The target is dynein light chain from Plagiorchiida.

Target sequence: MGEVSAIVEGCTMNDEMLEEAVAVSSEAMQQFTLNKDIAAYVKREFDKKYDKSWHCVVGRDYGSFVTHETEHFVDFRLEGLAFLLFKTV

Starting nanobody sequence: AVQLQASGGGFVQPGGSLRLSCAASGFTVNNYAMGWFRQAPGKEREFVSAILRYVDRTYYADSVKGRFTISRDNSKNTVYLQMNSLRAEDTATYYCAALTKPSNYTDYPSLYDYWGQGTQVTVSS

Here is the predicted structure of the unmutated complex.
């Protein structure tokens, strides 16, 4: 794995969680080609590591507006693909 | 073998500038949080600046905020510390370090696993 570099568009996560979000998303992109499979992988890994319930949206061009738990939100781009990852009750 | 090589220190007058370099070998700097620390004689090592892995999120000690800038050049596998408006109290040996585990405490020197040799910065009129 060479360069993993993300552009953060919005984030309320702490540093550890932010770094993990990018790492897991990069792993998902290496294993899957369909955006839904990428999103499912990221959501499942975050549910395991940080408790339920996480939601992940992956795509190239979309608008979004979500309600989320405090400090459990990130919106970033990785290799031109947008990731929305957030937690709810 | 993992090595960090800090360089760029020197003698400078107050108000001057220096750029420190931390070249890494044996690992990729983008995969670790990277930090700068400094130690003056008779004092404990103190946090100066850090940059997170993967993203350009940076942190600074209050004493250097607005004067120092940390950056990363992945093509050269190197981290920099641009030091502007230098003051006598910035005189210290500066160390770069790598933090291998994810952490919310990038300002804690005890958490850093790899350390470079220091480079001396002396600010005097």

All structures and binding effects described here are computed predictions, and none has been measured.

When R53S/Y54P is introduced into CDR2 of the starting design, predicted binding declines sharply. Binder R53 forms a salt bridge with target E19, while binder Y54 rests against target V4, E19, V22 and A23 and makes a backbone hydrogen bond with A6. The candidate has no reliable pose. Serine lacks the charge and proline lacks a backbone NH, so either swap could be responsible.

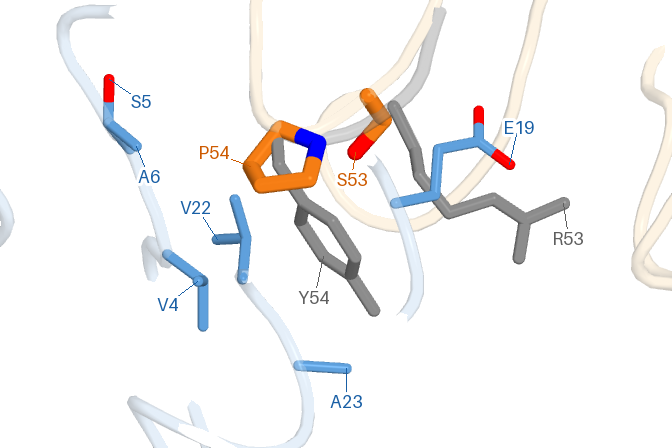
R53S/Y54P is overlaid on the earlier pose, with old side chains gray, new ones orange and target residues, including A6, E19 and V22, blue. Dashes in these pictures mark polar contacts in a single prediction; the description keeps to bonds found in a majority of the models.

Under A33N/R57M/S103A, predicted affinity falls far below that of the starting design. Binder R57 in CDR2 lies against target L18, whereas A33 in CDR1 and S103 in CDR3 only graze the target's acidic helix. The candidate cannot be placed with confidence, and the effects of the swaps cannot be separated.

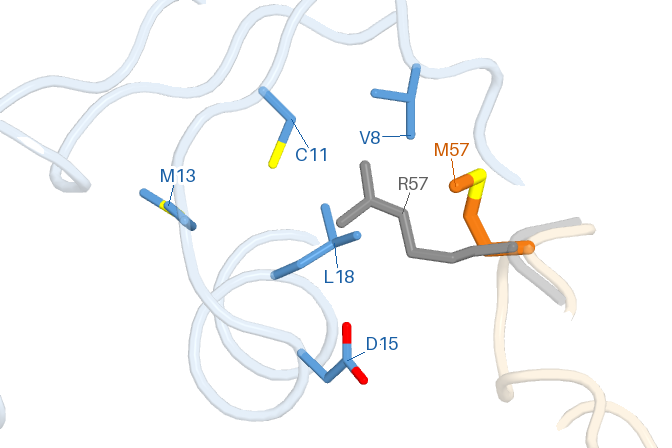
R57M is overlaid on the earlier pose near target D15 and L18.

With R57K alone, the binder is predicted to outperform the starting design. The lysine trades arginine's packing on target L18 for a salt bridge with D15, suggesting that its charge is better placed. Binder V55 gains target L18 and V22, and binder N30 bonds to S5, although binder L52, Y54 and N74 give up some contact. This candidate becomes the best design so far.

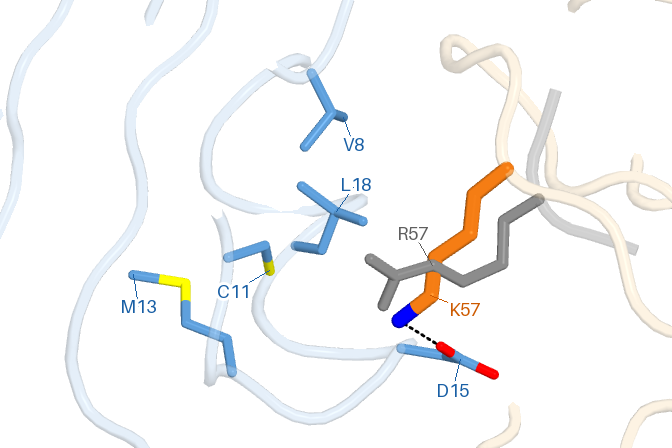
R57K is shown near target V8, D15 and L18.

When N30K/L52R/N104S is added to that design, modelled binding drops steeply, leaving no dependable pose. Beforehand, binder N30 in CDR1 bonds to target S5, L52 in CDR2 sits against target D15, and N104 in CDR3 bonds to the target backbone at D15 and E16. Extra positive charge apparently does not compensate for disturbing these close fits.

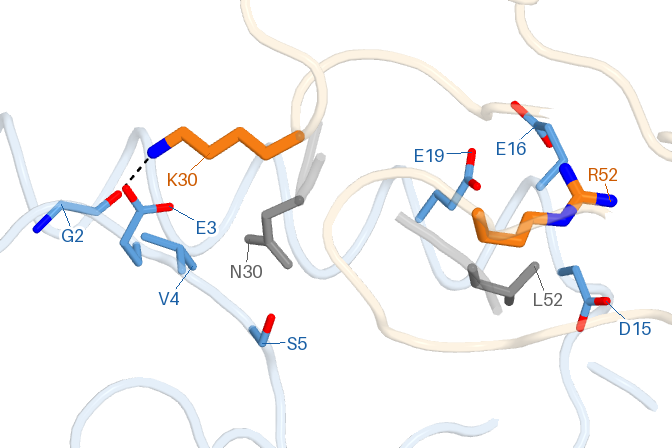
N30K/L52R is shown with target E3, S5, D15 and E19.

Under S103H, computed affinity moves downward. The CDR3 serine only brushes target D15 and E16, and histidine only brushes D15. These faint contacts do not explain the loss, and serine stays.

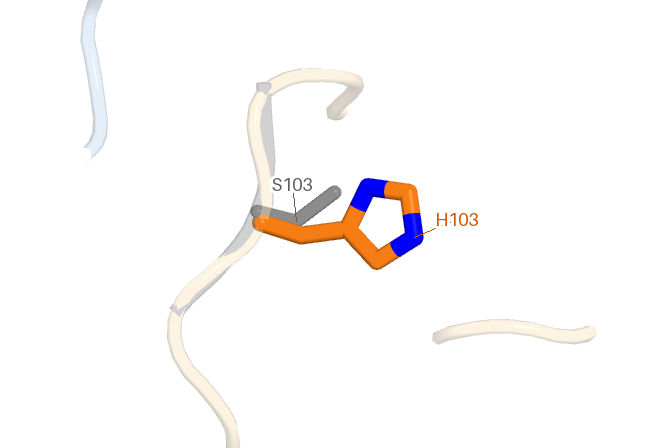
S103H is shown with no target residue near enough to draw.

Carrying V55D, the binder is expected to fall far short of the best design so far. Binder V55 in CDR2 nestles among target V8, L18 and V22, a hydrophobic patch between strand and helix. Aspartate yields no trustworthy pose, probably because burying a charge among nonpolar side chains is costly.

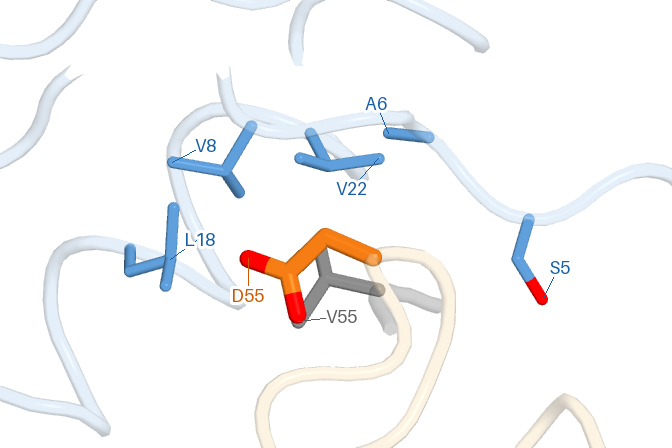
V55D is overlaid on the earlier pose beside target V8, L18 and V22.

When L52N enters the best design so far, predicted binding weakens greatly and the pose becomes uncertain. Binder L52 packs against target D15. Although that neighbour is charged, a polar replacement of similar size does not serve, which suggests that leucine's shape and nonpolar surface matter.

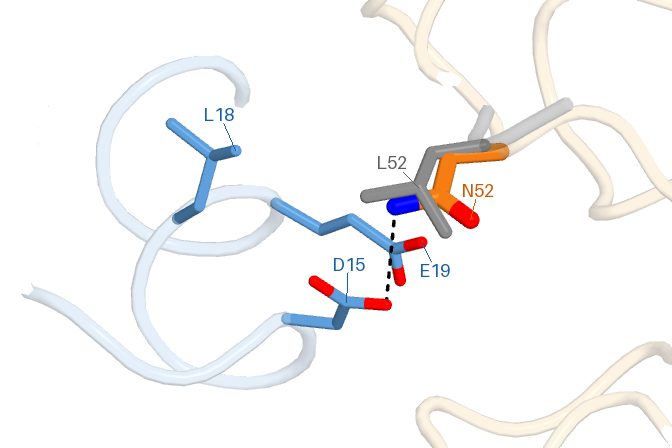
L52N is shown beside target D15, L18 and E19.

Under S103R, modelled affinity moves steeply downward. The arginine merely skims target E19 and forms no salt bridge. Binder R53 loses its backbone hydrogen bond to E19, binder N104 shifts its packing from target N14 to D15, and binder N30 gains a bond to target G2. The bulky side chain may unsettle nearby contacts while contributing little itself.

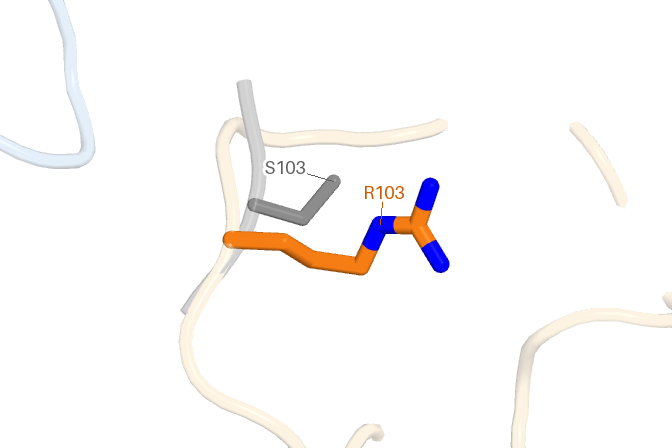
S103R is shown with no target residue within drawing range.

With T28I/N30K/K57M, the binder is predicted to underperform the best design so far by a wide margin. Binder T28 in CDR1 has no stable partner, but N30 bonds to target S5 and K57 pairs with target D15. No reliable pose emerges. Methionine cannot keep the salt bridge, one plausible cause among the combined swaps.

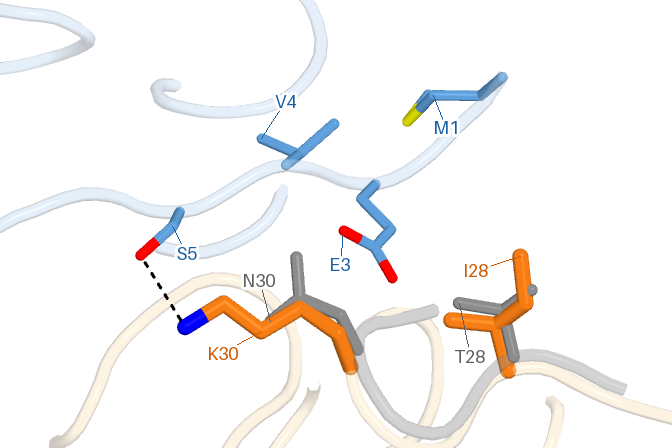
T28I/N30K is shown near target M1, E3, V4 and S5.

When A33M/R53N/P102K is introduced, computed binding declines severely and the binder's placement is unresolved. Binder A33 has no lasting contact in the best design so far, and P102 in CDR3 lightly touches target E16 and E19. As in the first candidate, R53's salt bridge with E19 is removed, though neither candidate isolates that loss.

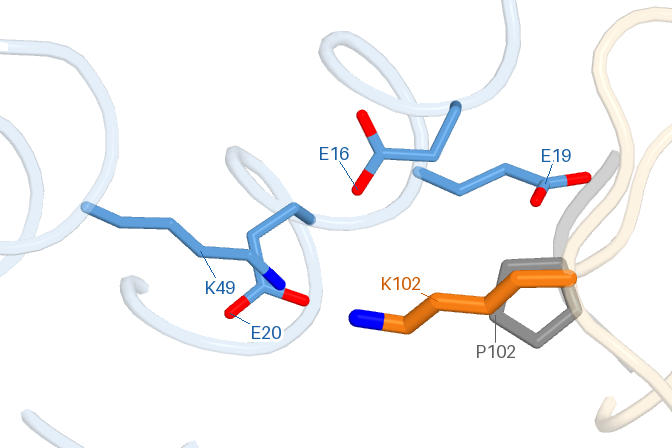
P102K is overlaid on the earlier pose near target E16, E19, E20 and K49.

Under N30H/L52Y, expected affinity falls a long way. Rings replace the binder's amide at target S5 and its leucine at target D15. They may crowd these sites, but without a dependable pose that remains an inference.

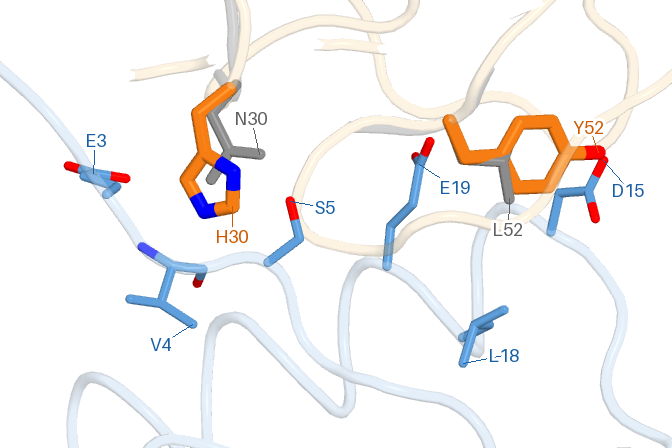
N30H/L52Y is overlaid on the earlier pose near target S5, D15 and E19.

Given L52V/Y59F, the binder is modelled as much weaker than the best design so far, with no settled pose. Both original CDR2 residues lie against target D15, and Y59 also hydrogen bonds to it. Valine shortens the reach and phenylalanine removes the hydroxyl, so even these conservative swaps plausibly loosen the fit around D15.

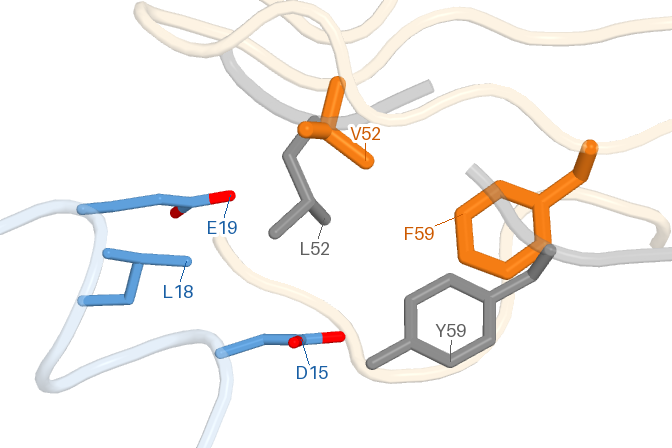
L52V/Y59F is shown with target D15, L18 and E19.

When Y54F/N104D is introduced, predicted binding deteriorates sharply, and the candidate cannot be positioned reliably. Phenylalanine retains the ring that binder Y54 lays on target E19, V22 and A23. Aspartate, however, cannot donate hydrogen bonds as binder N104 can, and it brings negative charge beside target D15 and E16. That is a reasonable suspicion, but neither swap is tested alone.

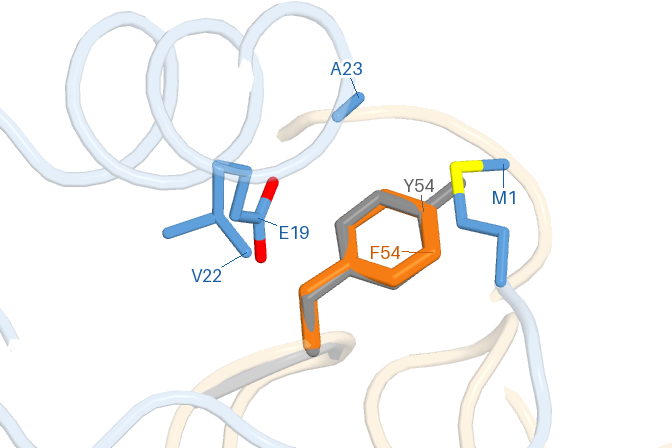
Y54F is shown with target M1, E19, V22 and A23.

Under T28R/Y54M/D56E, computed affinity moves upward. Binder R28 reaches target E3 with a salt bridge that threonine could not make. Binder M54 keeps its packing on target V22 and A23 but lets go of E19. In CDR2, E56 preserves aspartate's hydrogen bond to target S5 and adds packing on S5 and I7, while both 54 and 56 retain their backbone bonds to A6. Elsewhere, binder L52 regains target E19 and R53 gains a salt bridge with target E20. The credit belongs to the swaps as a group, and all are carried forward.

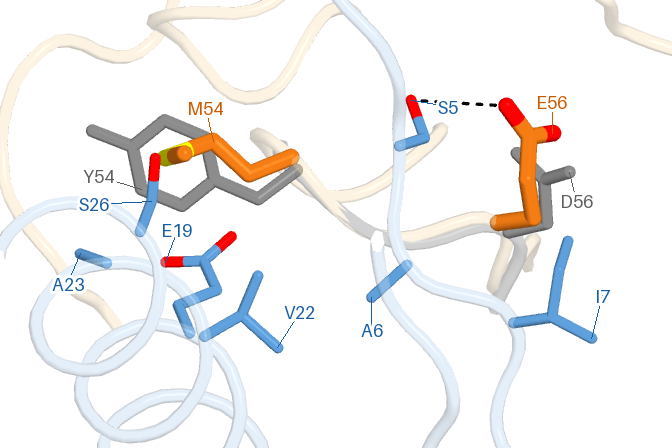
Y54M/D56E is shown with target S5, A6, I7, V22 and A23.

With N31R, the binder is predicted to underperform this new best design so far. Neither residue at this CDR1 position holds a steady target contact. Binder N30 loses its hydrogen bond to the backbone of target V4, so the cost may be indirect.

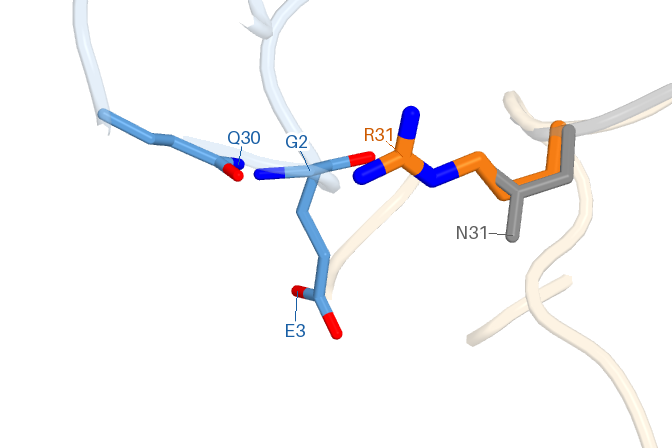
N31R is shown near target G2, E3 and Q30.

When M54W/Y108R is introduced into the best design so far, modelled binding improves. Binder W54 keeps the backbone bond to target A6 and spreads across M1, E19 and A23, giving up V22. Binder N30 gains a bond to target G2, and S103 and N104 engage target E16, while R28 loses its packing on E3 and L52 and R53 lose some contact with E19. The broad ring is a plausible contributor, but binder position 108, which has no steady target contact before or after, could act indirectly. Both swaps are kept.

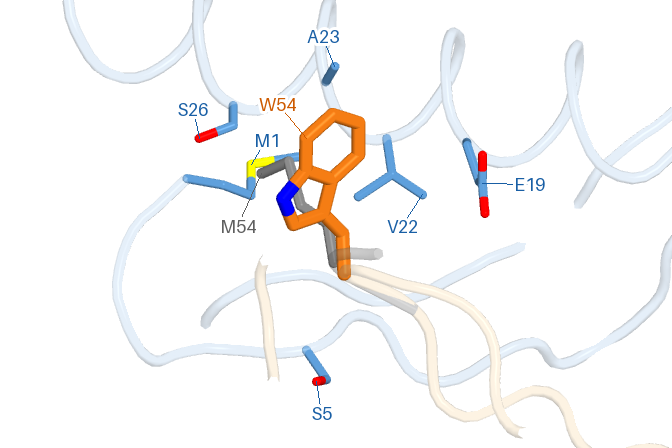
M54W is shown with target M1, E19, V22 and A23.

Under S103T, predicted affinity hardly moves. Binder S103 bonds through its backbone to target E16, whereas threonine only grazes D15 and E16. A small side chain seems to be tolerated where histidine and arginine are not, but it brings no gain and serine stays.

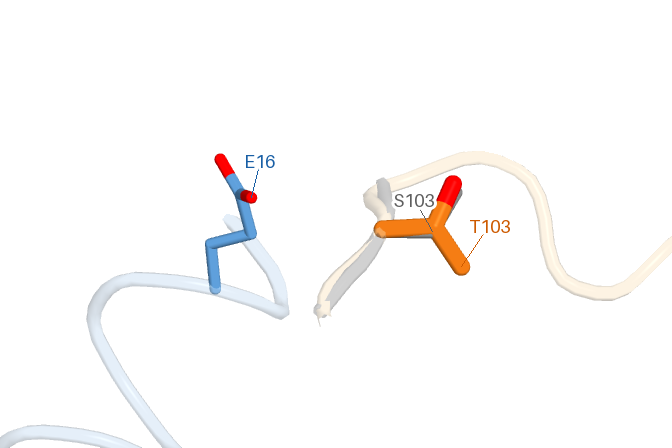
S103T is shown beside target E16.

The best design overall carries T28R/Y54W/D56E/R57K/Y108R. It has a confidently modelled interface and is predicted to bind far better than the starting nanobody.

Final sequence: AVQLQASGGGFVQPGGSLRLSCAASGFRVNNYAMGWFRQAPGKEREFVSAILRWVEKTYYADSVKGRFTISRDNSKNTVYLQMNSLRAEDTATYYCAALTKPSNYTDRPSLYDYWGQGTQVTVSS

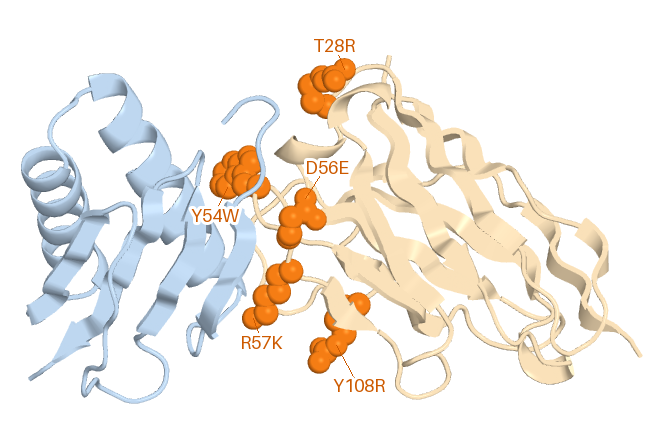
The final complex shows the target in pale blue and the binder in pale orange, with side chains that differ from the start as orange spheres.

For this target, the predictions favor an interface centred on CDR2. Binder positions 54 and 56 pair through their backbones with target A6. A large hydrophobic side chain at 54 covers the helix near A23, glutamate at 56 lies along S5 and I7, and valine at 55 fills the patch at L18 and V22. Around this core, positive charges are favored where they reach an acidic partner: binder K57 with target D15, R53 with E19 and R28 with E3, although only K57 is supported by a single swap. The favored design also keeps binder L52 and Y59 against target D15, and asparagines at 30 and 104 bonded to the target backbone.

The predictions argue against a negative charge at 55, replacement of L52 and bulky side chains at 103. They also discourage adding arginine simply because the target surface is acidic: at binder positions 31 and 103 it finds no salt bridge, and predicted binding falls.